Target, a bacterial transporter (possibly one domain of it): MGVSGALCFGLILPASAQQRPLVTERVATVPEGEMRLDVGFEFLQRQRFPLSGLRGDLSRVGVIGLSIGLAPRVEVQVRGTLQNYLSIDERRGGAIPLRLPAPGSTHDVGDFSLWTKIRVRAAEGRWPALGVRFGVELPNSDQARGIGTNQTNVFASVLAEKQWGALDLFGHVGLGILPAPIEPFVQNDVLLYGMAGVYQMSERVHLVAEMSGWANTRRVAPLGTESRGQVRLGLRFRTGRLWWDLAGVRGVNAIDPRSGIAFGVSSTIPVWRR

Starting design, a 78-residue minibinder: MEDKKEKDYTKDKRTEEQKERFRRRVYKLFLIMLIIVFLLAYLDNDDGPDPFDSKEFKVVLLTMAIEFLIIDRFFYFR

Modelled complex:
Amino acid sequence: MGVSGALCFGLILPASAQQRPLVTERVATVPEGEMRLDVGFEFLQRQRFPLSGLRGDLSRVGVIGLSIGLAPRVEVQVRGTLQNYLSIDERRGGAIPLRLPAPGSTHDVGDFSLWTKIRVRAAEGRWPALGVRFGVELPNSDQARGIGTNQTNVFASVLAEKQWGALDLFGHVGLGILPAPIEPFVQNDVLLYGMAGVYQMSERVHLVAEMSGWANTRRVAPLGTESRGQVRLGLRFRTGRLWWDLAGVRGVNAIDPRSGIAFGVSSTIPVWRR
Amino acid sequence: MEDKKEKDYTKDKRTEEQKERFRRRVYKLFLIMLIIVFLLAYLDNDDGPDPFDSKEFKVVLLTMAIEFLIIDRFFYFR
Repeated sequence: MGVSGALCFGLILPASAQQRPLVTERVATVPEGEMRLDVGFEFLQRQRFPLSGLRGDLSRVGVIGLSIGLAPRVEVQVRGTLQNYLSIDERRGGAIPLRLPAPGSTHDVGDFSLWTKIRVRAAEGRWPALGVRFGVELPNSDQARGIGTNQTNVFASVLAEKQWGALDLFGHVGLGILPAPIEPFVQNDVLLYGMAGVYQMSERVHLVAEMSGWANTRRVAPLGTESRGQVRLGLRFRTGRLWWDLAGVRGVNAIDPRSGIAFGVSSTIPVWRR
Repeated sequence: MEDKKEKDYTKDKRTEEQKERFRRRVYKLFLIMLIIVFLLAYLDNDDGPDPFDSKEFKVVLLTMAIEFLIIDRFFYFR
């Protein structure tokens, strides 16, 4: 099959809509009528949770993503973690009462989020492709378990992407509105940021790197709205219809994990025809 | 008179003013995103179909409406 997209799809837009292991979004959207399913795991060392005062090794089991192309330039996404497990090695500070299910450990579902990504303009000449992405994070977790903040967070960002040969660079800046979980209803705006690169070593093997997160510009951030950020470096590899990935993770801020690994699998399937 | 050892369900102490402020900020943010979409589409030099294709625009409005309804339904603090 000599038609792996080189002749059919290789003109302006990347043929692949692969996302994992990166958090930073590309401008490119999943094609209309197709769906990408992502499933993964993350193991993060020394994750701190200032709201609850906990620190420990966090295992995120079932980091899922569902992405559906609703129109040629519009993609809807669901993101979430099926279960977080925290092995607690320190409890210091914290501002909320906790109901931990066991001594020295806790677990909870992650907060799920719903997003829309829109590719507004394709790359042209020296100009990058441009898009927007906005979404909401649901308060479906239980704050008393010490992991989630149980708040409705809202995000919006502008995305850019440019490809030079085998190198694809993309990033975003945006705004998050994060209600404070404890403070008397103080709402904080945070600056969203992300930048990533994908180097195509071959059609089946990509090297990936990114830095992403958010910055709270307040001198003292309300608990639960502190700056968060991470760097990821890794690779992804395709076998048949599946993309596999593996990445190292390192935190940027003091409350972020000191180190970690992420790995997972992705597949895109057709759902309907236009 | 009634402050027993209940869970602090006074988490609904958000005033109507605080809820409305949150809604205005979310609404403004989504409006800015929509304006950016139109501006970038207008700056597209493609002489083809209207960059504001009513079908895609309707899909964008629908997803914004759904997300706004979800935000409104689930806005909550503890």

The binder lays two helices across a largely hydrophobic face of the target's strands, which includes Ile118, Val120, Phe134, Val154 and Ala156. Charged and polar target residues, such as Arg73, Arg121, Gln151 and Asp189, line the edges.

All structures and outcomes here come from a prediction model, so real binding may differ. Each round makes substitutions in the binder and compares the result with the baseline, the best design up to that point.

What do p.Leu29Tyr and p.Met33Phe do in the first helix? Leu29 rests on the target's Ala156, Leu175 and Ile177, and Met33 on its Val132 and Ala156.

Prediction: The variant comes out far behind. The model cannot place it with confidence, so its contacts offer no explanation. Two rigid rings may be too bulky here.

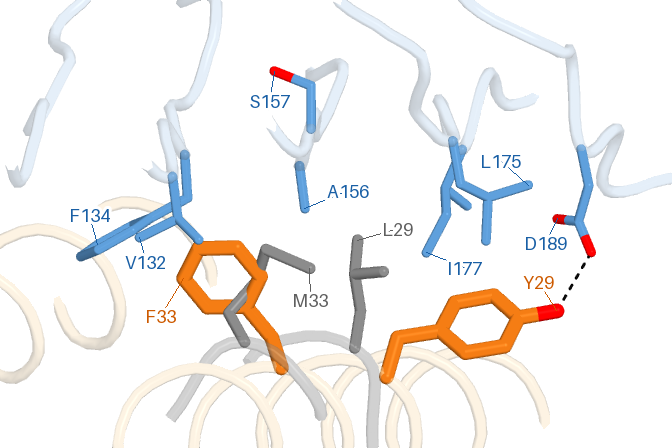
p.Leu29Tyr and p.Met33Phe near target Val132, Ala156 and Leu175, with old side chains gray, new ones orange and target residues blue. Each close-up shows one of several predicted models, with close polar atoms joined by dashes; the text goes by what most predictions agree on, which may be fewer bonds.

How does p.Leu29Phe fare with p.Arg25Ala? Arg25, a helical turn before Leu29, forms a salt bridge with target Asp189.

Prediction: This pair falls behind. Ala25 only grazes target Gln187, while Phe29 reaches Phe155 but leaves Ile177. The missing salt bridge, the larger ring or both could be responsible.

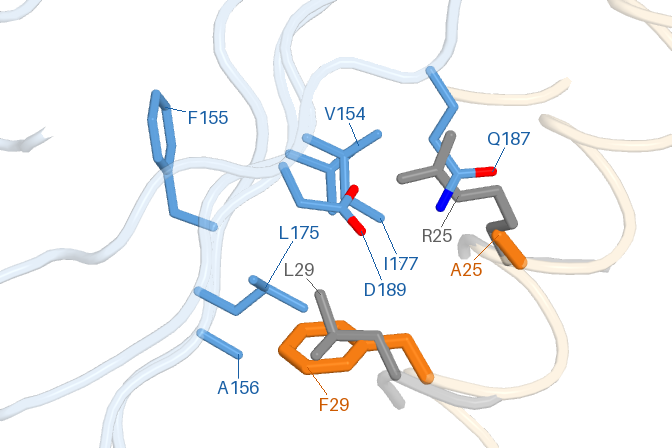
p.Arg25Ala and p.Leu29Phe with target Phe155, Ile177, Gln187 and Asp189.

What about p.Ile36Leu, p.Phe74Val and p.Tyr76Arg? Ile36 in the first helix meets target Val158. In the binder's tail, Phe74 covers target Leu138 and Pro139, and Tyr76 has no stable partner.

Prediction: The design stays about level, and the baseline is kept. Leu36 just brushes Val158, Val74 retains Pro139, and Arg76 finds no partner either. The weakened contacts seem to matter little.

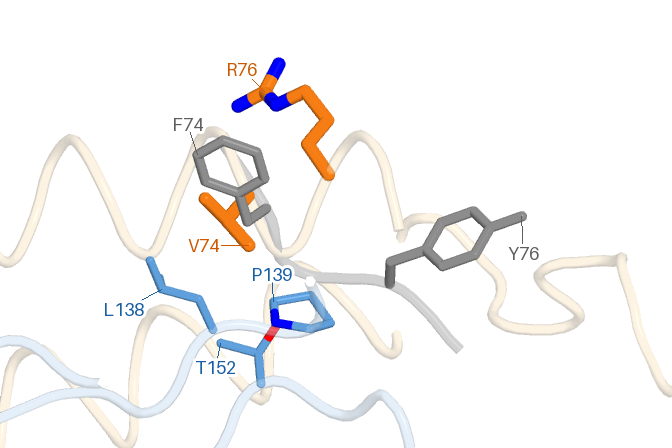
p.Phe74Val and p.Tyr76Arg beside target Leu138, Pro139 and Thr152.

Where do p.Lys13Met, p.Phe30Met and p.Ala41Phe lead? Loop residue Lys13 skims target Phe185. In the first helix, Phe30 lies against target Phe134 and Val154, and Ala41 grazes Val120.

Prediction: They put the design behind. Met13 reaches target Pro184 and Phe41 reaches Arg73 and Ile118, but Met30 holds no lasting contact. New packing at the edges apparently fails to offset a loss at the center.

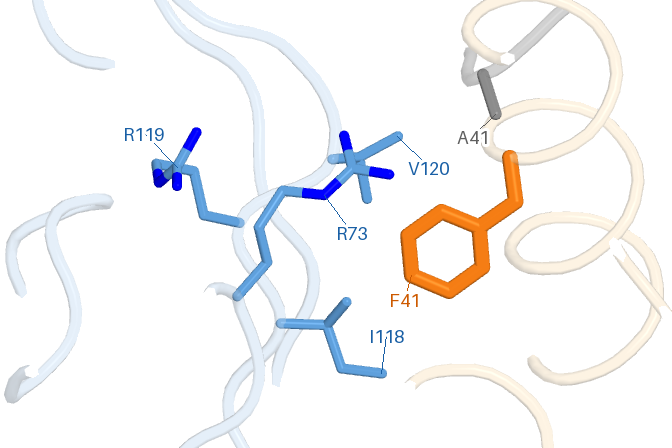
p.Ala41Phe among target Arg73, Ile118 and Val120.

What happens with p.Asp8Arg, p.Arg14Tyr and p.Val26Ala? In the opening loop, Asp8 has no regular partner and Arg14 leans on target Phe185. Val26, in the first helix, touches target Val154.

Prediction: The trio comes out ahead and becomes the baseline. Tyr14 hydrogen-bonds to target Gln151 and packs against Pro179, a good use of a ring with a polar tip. Ala26 keeps Val154, and its smaller size may let the helix settle closer, since binder Phe22 gains target Thr152 and Val154. Arg8 stays unengaged. No single substitution can be given the credit.

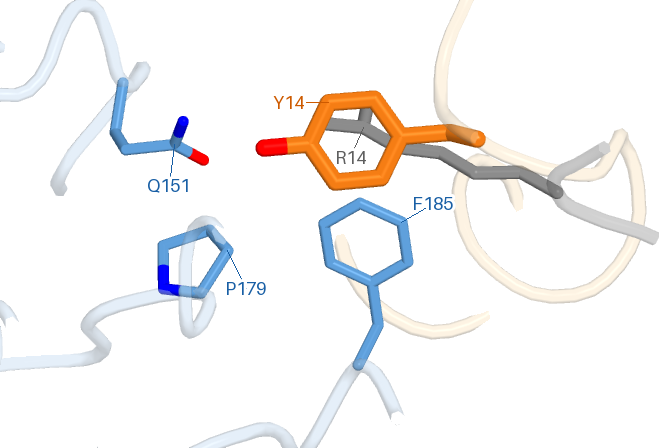
p.Arg14Tyr with target Gln151, Pro179 and Phe185.

How do p.Val37Ile and p.Ile70Ala compare? Val37 in the first helix sits on target Val120 and Val132, and Ile70 in the second on Val136 and Leu138.

Prediction: Behind the baseline. Ile37 adds target Ile118, but Ala70 scarcely reaches its former partners. Uncovering that hydrophobic patch is a plausible cost.

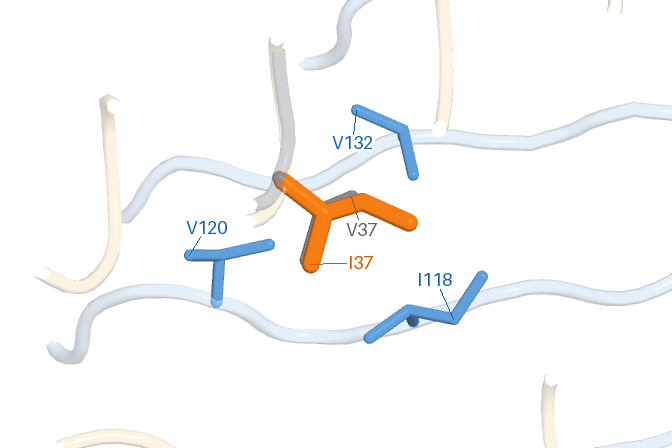
p.Val37Ile against target Ile118, Val120 and Val132.

What follows from p.Val60Ile and p.Glu67His in the second helix? Val60 touches target Val74 and Ile118. Glu67 hydrogen-bonds to target Thr116 amid Leu114, Phe134 and Val136.

Prediction: This variant moves ahead, and both substitutions are carried forward. Ile60 keeps the same partners with a larger side chain. His67 bonds to the backbone of target Leu114 and packs against Trp115, Phe134, Gly135 and Val136. Histidine may suit this greasy spot because it can hydrogen-bond without burying a charge, though Ile60 may also contribute.

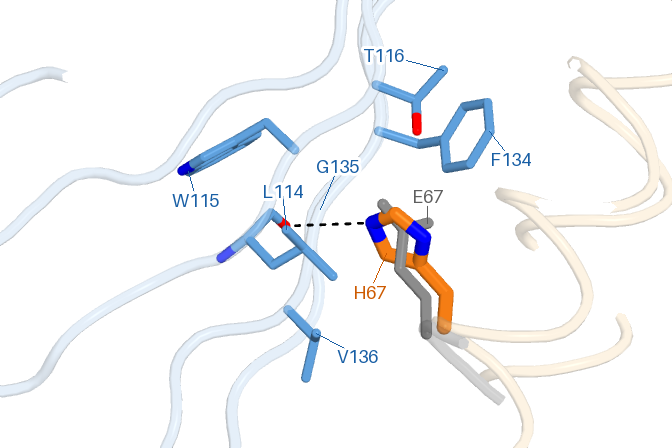
p.Glu67His among target Leu114, Trp115, Thr116 and Phe134.

What if p.Leu29Phe joins p.Leu40Ile and p.Phe52Met? Leu29 still has its original partners, and Leu40's backbone bonds to target Arg121. Phe52, in the loop between the helices, covers target Arg73, Ile118 and Val120.

Prediction: The design drops far behind. Phe29 touches more of the target, but Ile40 loses the Arg121 bond and Met52 makes only glancing contact. A loosened connecting loop could explain this, as could the ring at 29.

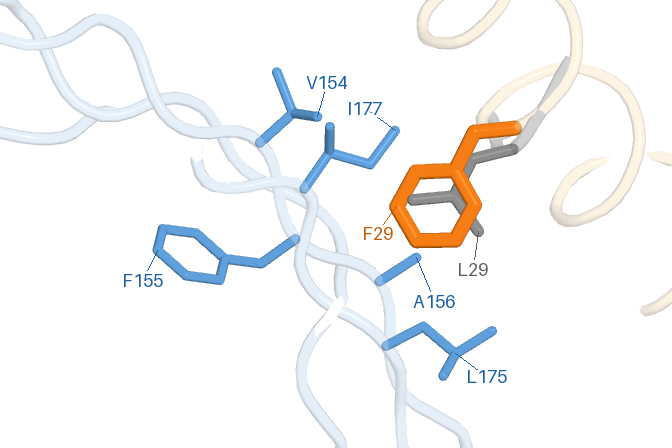
p.Leu29Phe over target Val154, Ala156, Leu175 and Ile177.

How does the first helix take p.Gln18Asn and p.Arg25Phe? Gln18 bonds to the backbone of target Pro184 and packs against Pro184 and Phe185. Arg25 lies along target Ile177 and Gln187 and pairs with Asp189.

Prediction: The result lands far behind. Asn18 keeps the hydrogen bond but not the packing. Phe25 sits against Asp189 without balancing its charge, probably a poor exchange for a salt bridge.

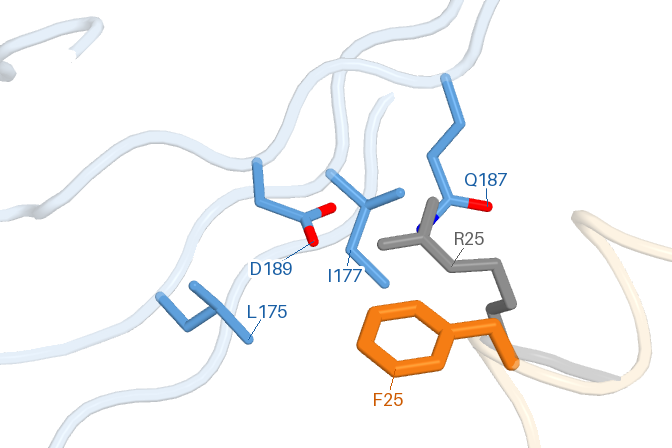
p.Arg25Phe beside target Leu175, Ile177, Gln187 and Asp189.

What comes of p.Phe30Leu, p.Phe52Tyr and p.Arg78Gln? Phe30 now spans target Phe134, Gly135 and Val154, and Phe52 covers Arg73, Ile118 and Val120. Arg78, at the binder's end, brushes target Asp142 and Asn150.

Prediction: The variant trails the baseline. Tyr52 and Gln78 bond to the target backbone at Arg119 and Asn150, respectively, but Leu30 loses Gly135 and Tyr52 loses Val120. The binder's Leu40 and Ala41 also release target Arg121. These losses presumably outweigh the new bonds.

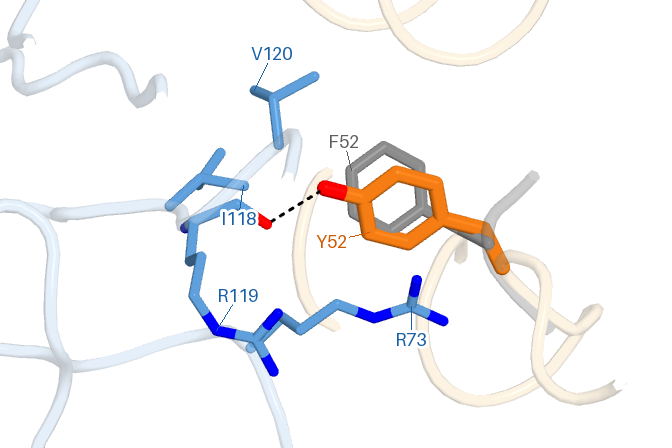
p.Phe52Tyr with target Arg73, Ile118, Arg119 and Val120.

What is the effect of p.Asp47Leu and p.Glu56Ala? Asp47, in the connecting loop, sits near the like-charged target Glu124. Glu56, in the second helix, touches target Pro72 and forms a salt bridge with Arg73.

Prediction: Together they come out behind. Leu47 makes no consistent contact, and Ala56 only skims the target. Any relief from repulsion appears smaller than the cost of the lost salt bridge and packing.

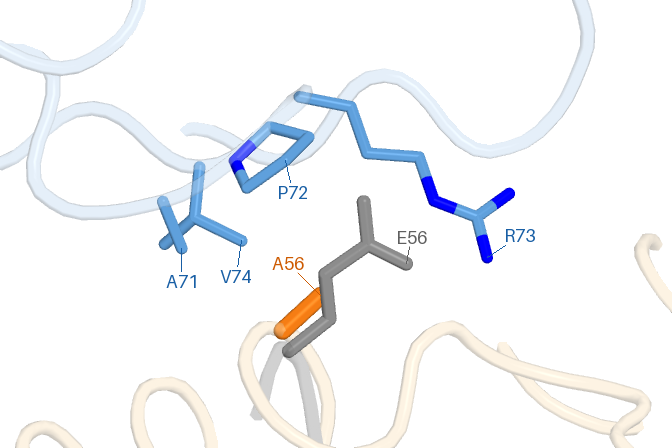
p.Glu56Ala near target Ala71, Pro72, Arg73 and Val74.

And p.Asp50Glu with p.Glu56Arg? Like Glu56, loop residue Asp50 pairs with target Arg73, and it also touches Arg121.

Prediction: This design also finishes behind. Glu50 keeps its charge yet disengages. Arg56 bonds to the backbone of target Pro72 and Arg119 but brings a positive charge close to Arg73, which likely prefers acidic partners.

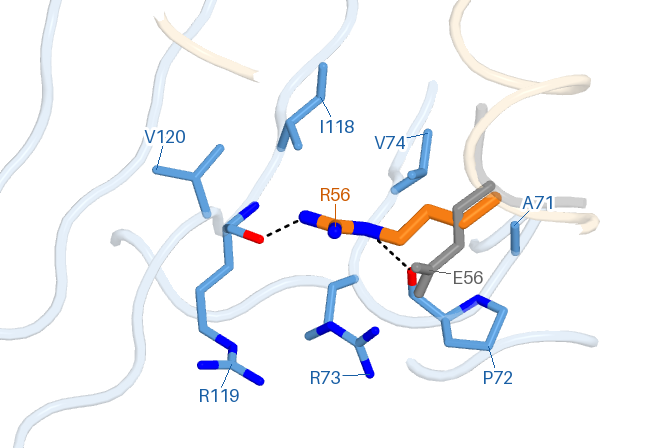
p.Glu56Arg among target Pro72, Arg73, Val74 and Arg119.

Where do p.Phe30Val, p.Pro51Glu and p.Phe74Leu leave things? Phe30 occupies its central patch, Pro51's backbone bonds to target Arg73, and Phe74 touches target Pro139 while its backbone bonds to Thr152.

Prediction: Far behind the baseline. Glu51 keeps its bond, Leu74 trades the Thr152 bond for contact with Leu138, and Val30 loses its hold. Since an earlier design tolerates a smaller residue at 74, position 30 is the likelier culprit, though removing proline may also loosen the loop.

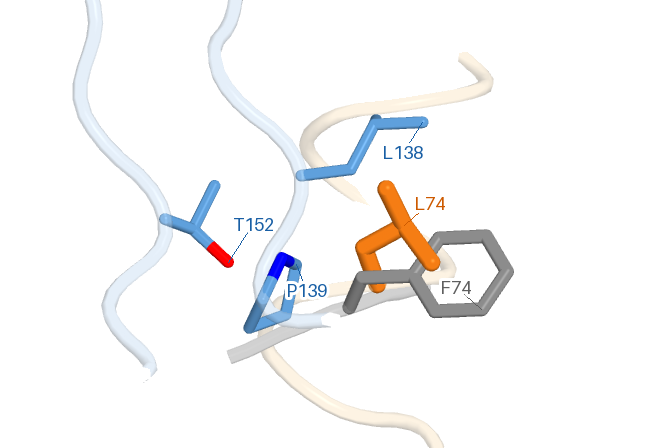
p.Phe74Leu beside target Leu138, Pro139 and Thr152.

What changes with p.Thr63Gln and p.Phe75Met? Thr63 in the second helix touches target Val76 and hydrogen-bonds to Thr116. In the tail, Phe75's backbone bonds to target Thr152.

Prediction: The design roughly ties, so the baseline stands. Gln63 preserves the Thr116 bond and adds target Leu70, while Met75 only grazes Thr152. Gain and loss may cancel.

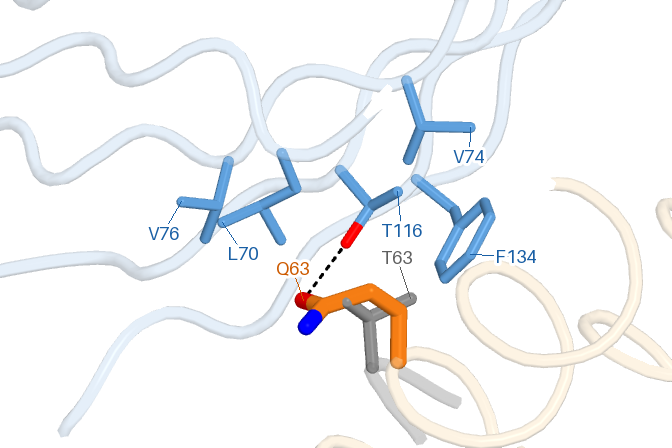
p.Thr63Gln with target Leu70, Val76 and Thr116.

How do p.Arg8Asn and p.Gln18Phe perform? Arg8 just reaches target Ala95, and Gln18 engages target Pro184 and Phe185.

Prediction: They come out about even and are not adopted. Asn8 hydrogen-bonds to target Asn150, and Phe18 spreads over Pro179, Phe185, Val186 and Gln187. The bond to Pro184 and some nearby packing disappear, perhaps offsetting those gains.

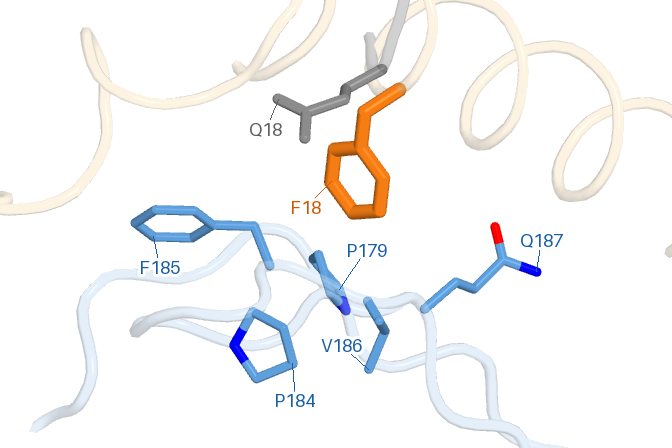
p.Gln18Phe among target Pro179, Pro184, Phe185 and Gln187.

The best design overall carries p.Asp8Arg, p.Arg14Tyr, p.Val26Ala, p.Val60Ile and p.Glu67His. It comes out far ahead of the start in the prediction, with a confidently modelled interface.

Final design: MEDKKEKRYTKDKYTEEQKERFRRRAYKLFLIMLIIVFLLAYLDNDDGPDPFDSKEFKVILLTMAIHFLIIDRFFYFR

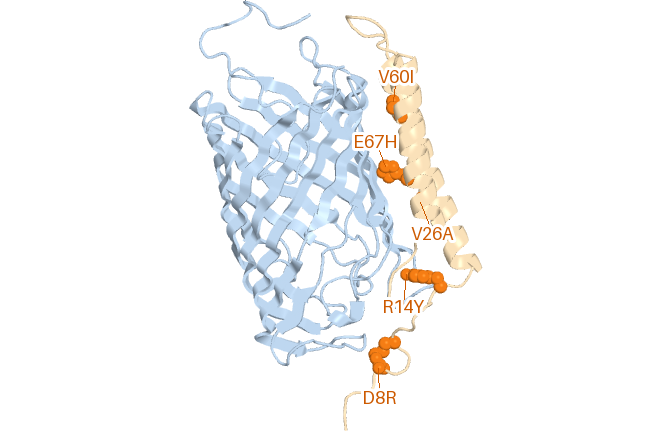
The final complex, with the target pale blue, the binder pale orange and the side chains that differ from the start as orange spheres.

The predictions favor a closely fitted hydrophobic center, although grouped substitutions leave each position's share uncertain. On the binder, that means Phe30 against target Phe134 and Val154, a small residue at 26, aliphatic side chains at 29, 33, 60 and 70, and Phe52 over target Ile118 and Val120. Rings that also hydrogen-bond appear to suit 14, by target Gln151, and 67, by target Leu114. At the edges, the model prefers complementary charges: binder Arg25 for target Asp189, and binder Asp50 and Glu56 for target Arg73. Backbone bonds from the connecting loop to target Arg121 complete that side.

Designs fall behind when they put an aromatic ring at 29, remove the one at 30 or give up those salt bridges, even when they add contacts elsewhere. Positions 8, 63 and parts of the tail look more forgiving.